Biochemist: The target is the transcriptional modulator of MazE/toxin, MazF, from Leptotrichiaceae: MSYKKYEILLINYDPFVGTEITKTRPNIVISSDIYNKLSNQLIAAPITSVHRQWGTRIDIDTKKTKGQIALDQMRSISSVRIVKKLDTLKDEETKKKITETLEIIFE

The starting binder is an antibody Fv, with heavy and light chains each numbered sequentially: VH: QVQLVQSGAEVKKPGASVKVSCKASGYTAPIPLIHWVRQAPGQRLEWMGWIHLNSGATRYSQKFQDRVTITRDTSTTTAYMELSSLRSEDTAVYYCALELHLDDTSVEVIWGQGTMVTVSS VL: DIVMTQSPDSLAVSLGERATINCKSSQSLQIPGANMNYLAWYQQKPGQPPNLLIYWASDRASGVPDRFSGSGSGTDFTLTISSLQAEDVAVYYCHQDNPSSQTFGGGTKVEIK

Where does it sit?

Structural biologist: Mainly on the target strand from V83 to D87. Heavy E99 forms a salt bridge with target K84, and heavy H101 and D103 hydrogen-bond to K85. Heavy P30 and I31 lie against target Y3, while the light chain covers L10, K64 and L86. All structures and outcomes here are computed predictions, untested by experiment.

Biochemist: What does the trial of heavy N54E + A57V, both in CDR-H2, give?

Structural biologist: A much poorer predicted binder. Heavy N54 only grazes target M1, and A57 only grazes V80. With an acid and a branched side chain in their places, no reliable bound arrangement emerges, so I cannot blame either mutation individually. The starting sequence remains the working design.

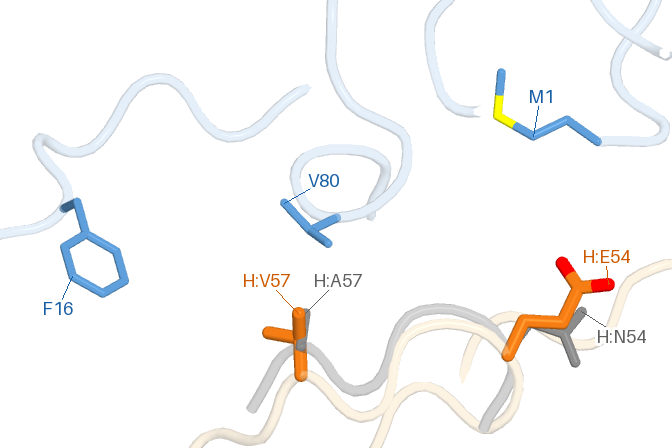
Heavy N54E + A57V near target M1, F16 and V80, with old side chains gray, new ones orange and target residues blue. These views use one predicted model apiece and draw its polar contacts as dashes; the text goes by what most predictions agree on, which may be fewer bonds.

Biochemist: How about light I31E, in CDR-L1?

Structural biologist: This too is a far poorer predicted binder, and is dropped. The isoleucine brushes target L10 and P26, whereas the glutamate version has no trustworthy placement. Putting a charge beside those nonpolar residues is probably costly.

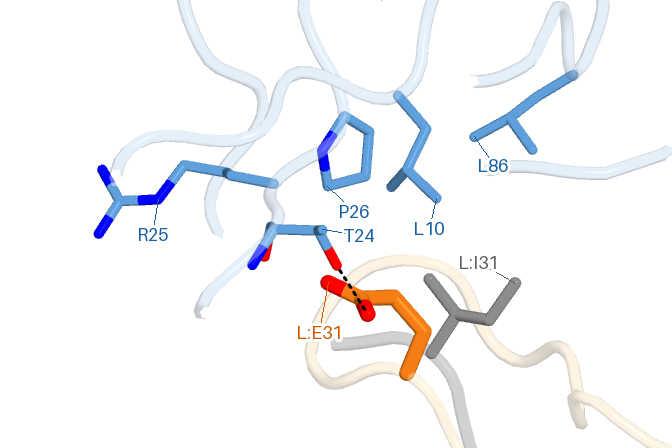
Light I31E with target L10, P26 and L86.

Biochemist: And heavy T105D, in CDR-H3?

Structural biologist: That makes a better predicted binder and becomes the working design. The threonine simply rests against target D87. Aspartate keeps that contact, adds a salt bridge to K85 and hydrogen-bonds to both the side chain and backbone of T88, apparently outweighing repulsion from D87. Heavy L102 also gains a backbone hydrogen bond to K85, and light Y38 and D97 engage K84.

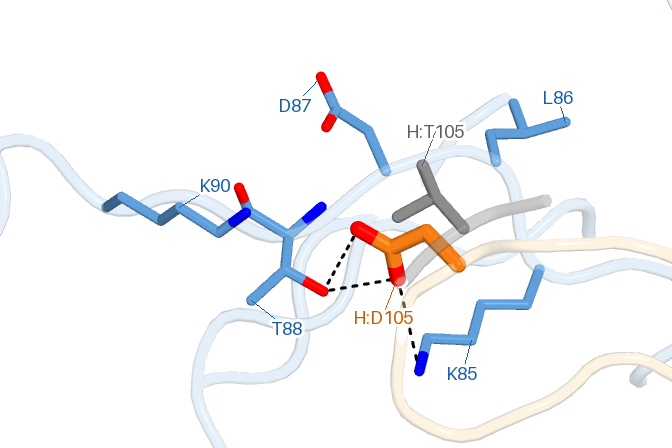
Heavy T105D with target K85, D87, T88 and K90.

Biochemist: What happens with heavy T58I, in CDR-H2?

Structural biologist: The result is a better predicted binder, so the mutation is carried forward. Neither residue makes steady contact with the target, and light Y38 and D97 lose their hold on target K84. The contacts do not explain the gain.

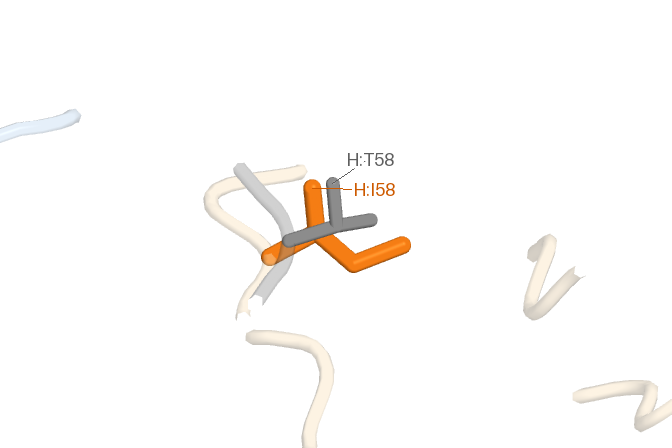
Heavy T58I, with no target residue close enough to be drawn.

Biochemist: Suppose the CDR-H3 acid is lengthened, with heavy D105E?

Structural biologist: You get a much poorer predicted binder, and aspartate stays. Glutamate still pairs with target K85, sits by D87 and hydrogen-bonds to T88. However, the bond to the T88 backbone goes, as does the one from heavy L102 to K85. I infer that the extra methylene spoils the fit despite the unchanged charge.

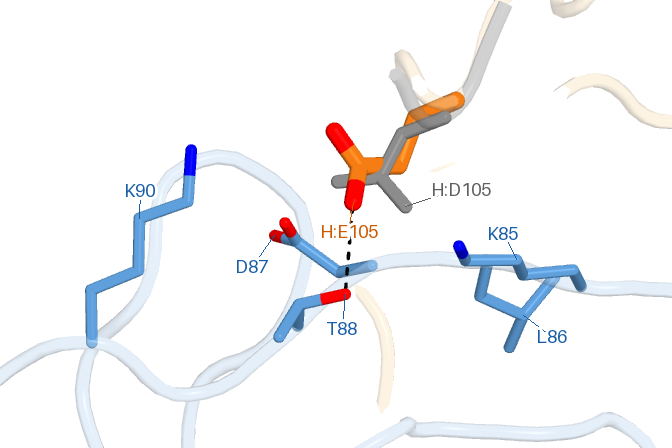
Heavy D105E with target K85, D87 and T88.

Biochemist: What of heavy L33F, in CDR-H1?

Structural biologist: It is a poorer predicted binder than the working design, which stands. The ring presses on target V83, which leucine hardly reaches, and light Y38 and D97 regain K84. But heavy P30 loses its backbone hydrogen bond to target Y3, and heavy I31 comes off K84. In this setting the added bulk may displace the loop.

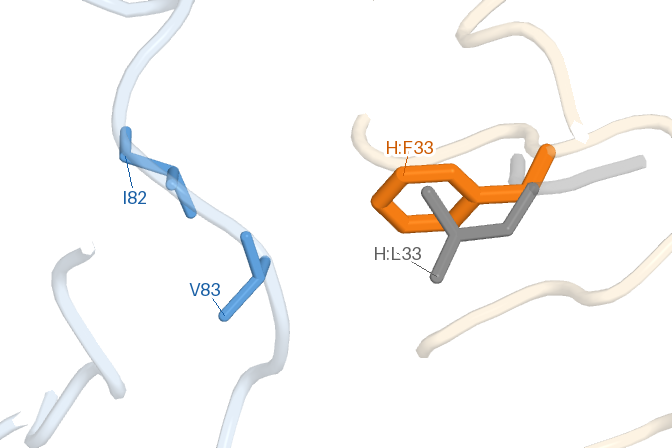
Heavy L33F with target I82 and V83.

Biochemist: How does heavy E99W, in CDR-H3, fare?

Structural biologist: It is a far poorer predicted binder and is set aside. Glutamate forms the salt bridge with target K84; with tryptophan, the complex cannot be modelled with confidence. Losing the charge pair, adding a large ring, or both could be responsible.

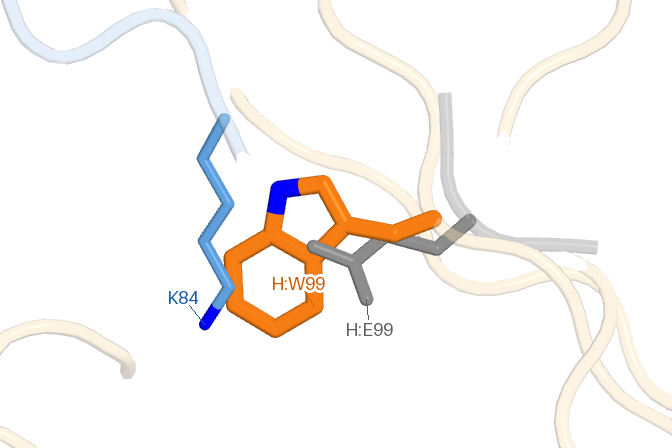
Heavy E99W with target K84.

Biochemist: And heavy I31R + L102I, in CDR-H1 and CDR-H3?

Structural biologist: Together they give a much poorer predicted binder, so neither is kept. Heavy I31 nestles among target Y3 and I82 through K85. Arginine retains Y3 but leaves the rest, hydrogen-bonding to S2 and pairing with E7. Isoleucine at 102 lacks the leucine's backbone bond to K85, while heavy P30 and W50 lose Y3 and V83 respectively. New polar contacts, including those from heavy H52 and D104, seem not to compensate, though the two mutations' effects cannot be separated.

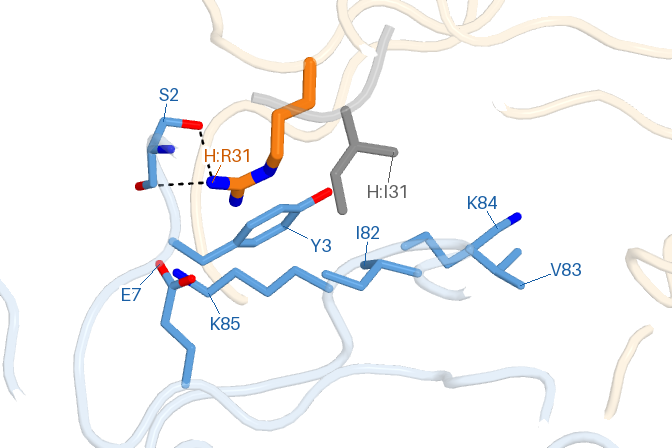
Heavy I31R with target S2, Y3, E7 and I82 through K85.

Biochemist: What comes of heavy A57M + light A34M, in CDR-H2 and CDR-L1?

Structural biologist: A better predicted binder, and both join the working design. The heavy alanine only skims target V80, whereas methionine reaches N12, F16, R81 and V83. The light alanine skims P26 and K64, and its replacement lies against I8, P26, T65 and L86. Heavy I58 and R59 also gain hydrogen bonds to the target backbone at G18 and F16. Long, flexible, nonpolar side chains plausibly fill space that alanine leaves empty, but I cannot divide the credit.

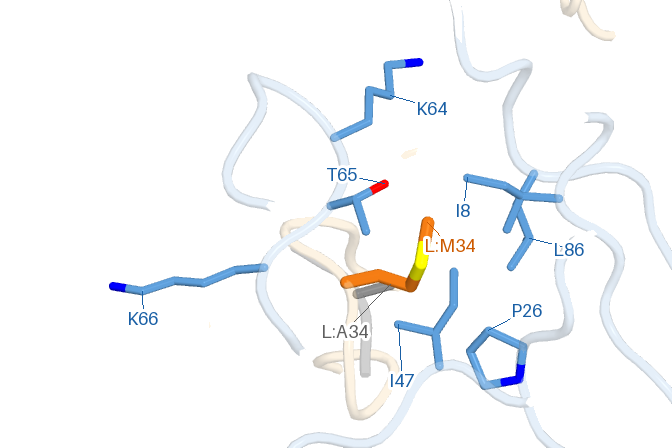
Light A34M with target I8, P26, T65 and L86.

Biochemist: What about light I31L, in CDR-L1?

Structural biologist: It is a comparable predicted binder, so isoleucine stays. Leucine settles against target L10 and L86, where isoleucine only brushes P26 and L86, but light Y38 loses L10. That looks like an even trade at a spot that accepts either hydrophobic shape.

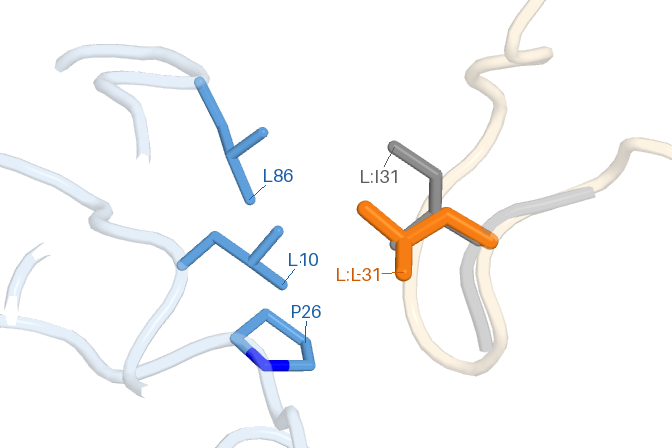
Light I31L with target L10, P26 and L86.

Biochemist: And restoring the original residue with heavy I58T?

Structural biologist: Neither a better nor a poorer predicted binder results, and the working design is unchanged. Isoleucine now touches target V17 and shares a backbone hydrogen bond with G18; threonine makes no lasting contact. Heavy M57 also loses F16, and heavy R59 its bonds to N12 and P15, while light W56 gains K85. Isoleucine's earlier advantage seems to depend on context, and the contacts do not say why.

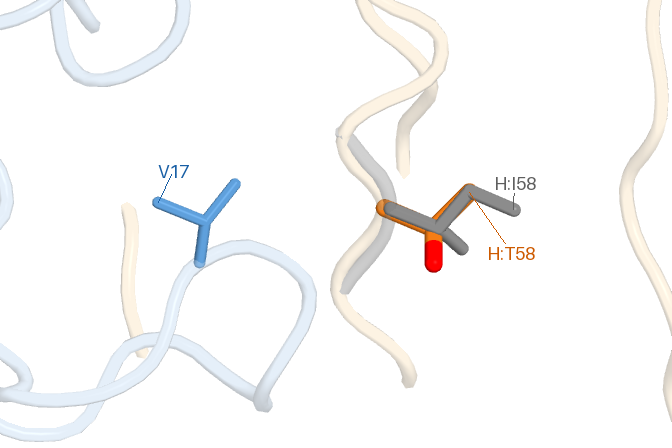
Heavy I58T with target V17.

Biochemist: How does light P32I, in CDR-L1, compare?

Structural biologist: It is about as good a predicted binder, and is not adopted. Proline lies at the fringe of target P26 and I47, and isoleucine at the fringe of P26 and S49. Light I31 gains packing on L86 and light D97 a salt bridge to K84, but position 32 itself appears peripheral.

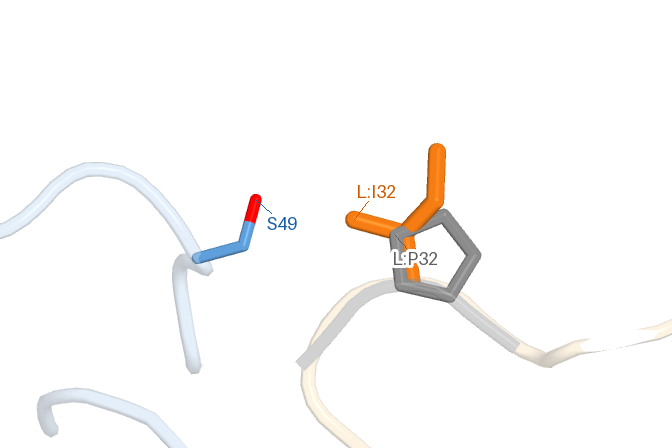
Light P32I with target S49.

Biochemist: What does heavy L33F do on the present working design?

Structural biologist: This time it is an equivalent predicted binder, and leucine is retained. Phenylalanine turns glancing contacts with target V83 and K84 into real packing. Heavy M57 exchanges N12 for I21, and heavy R59 loses its bonds to N12 and P15. In both settings, the ring's local gain comes with losses elsewhere.

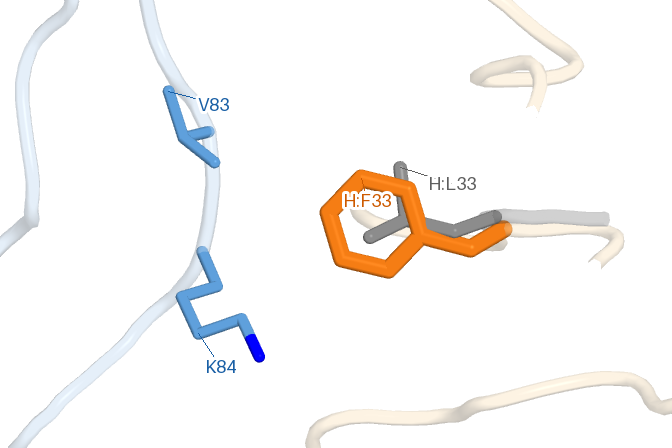
Heavy L33F with target V83 and K84.

Biochemist: And light I31V + M34N, both in CDR-L1?

Structural biologist: That pair is a far poorer predicted binder and is discarded. Valine gives up the isoleucine's faint contacts. Asparagine loses target I8 and only skims P26, K64, T65 and L86. Heavy M57 also slips off N12 and F16, and heavy I58 off G18. A shorter, polar residue probably suits methionine's largely nonpolar patch badly, although valine may contribute.

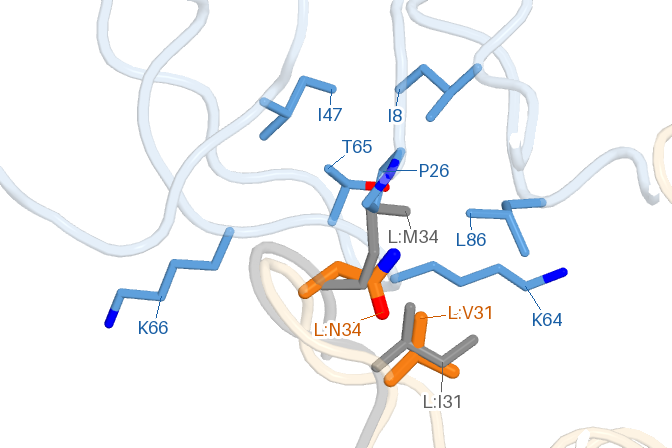
Light I31V + M34N with target I8, P26, T65 and L86.

Biochemist: Which design is best overall?

Structural biologist: The one with heavy A57M + T58I + T105D and light A34M, a far better predicted binder than the start, with a confidently modelled interface: VH: QVQLVQSGAEVKKPGASVKVSCKASGYTAPIPLIHWVRQAPGQRLEWMGWIHLNSGMIRYSQKFQDRVTITRDTSTTTAYMELSSLRSEDTAVYYCALELHLDDDSVEVIWGQGTMVTVSS VL: DIVMTQSPDSLAVSLGERATINCKSSQSLQIPGMNMNYLAWYQQKPGQPPNLLIYWASDRASGVPDRFSGSGSGTDFTLTISSLQAEDVAVYYCHQDNPSSQTFGGGTKVEIK

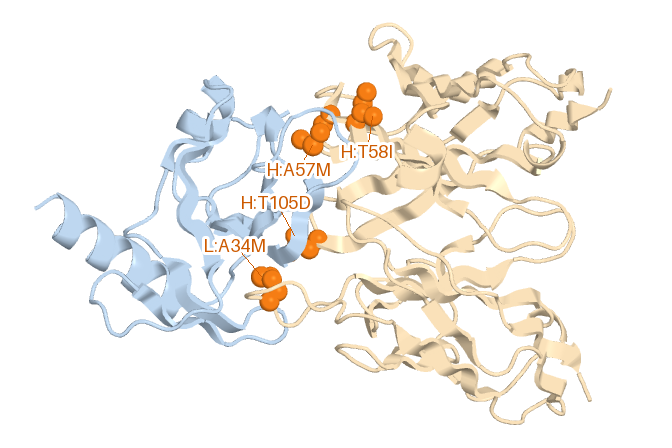
The whole final complex, with the target pale blue, the binder pale orange and side chains that differ from the start as orange spheres.

Biochemist: So what does this target want from a binder?

Structural biologist: The predictions favor acids facing its lysines: glutamate at heavy 99 for K84, and aspartate at heavy 105 for K85, K90 and hydrogen bonds to T88. Between them, heavy 101 to 103 hold K85 through hydrogen bonds.

Around that core they favor nonpolar packing: isoleucine at heavy 31 against target Y3 and I82, and methionines, supported only as a pair, at heavy 57 by F16 and V83 and light 34 by I8, P26 and L86. Light 31 takes isoleucine or leucine, while light 32 and, with the methionines present, heavy 58 show some latitude.

They argue against an acid at light 31, a longer acid at heavy 105 and tryptophan at heavy 99, and find no benefit in phenylalanine at heavy 33. Less certainly, since these changes come in pairs, they disfavor arginine at heavy 31 and a short polar side chain at light 34.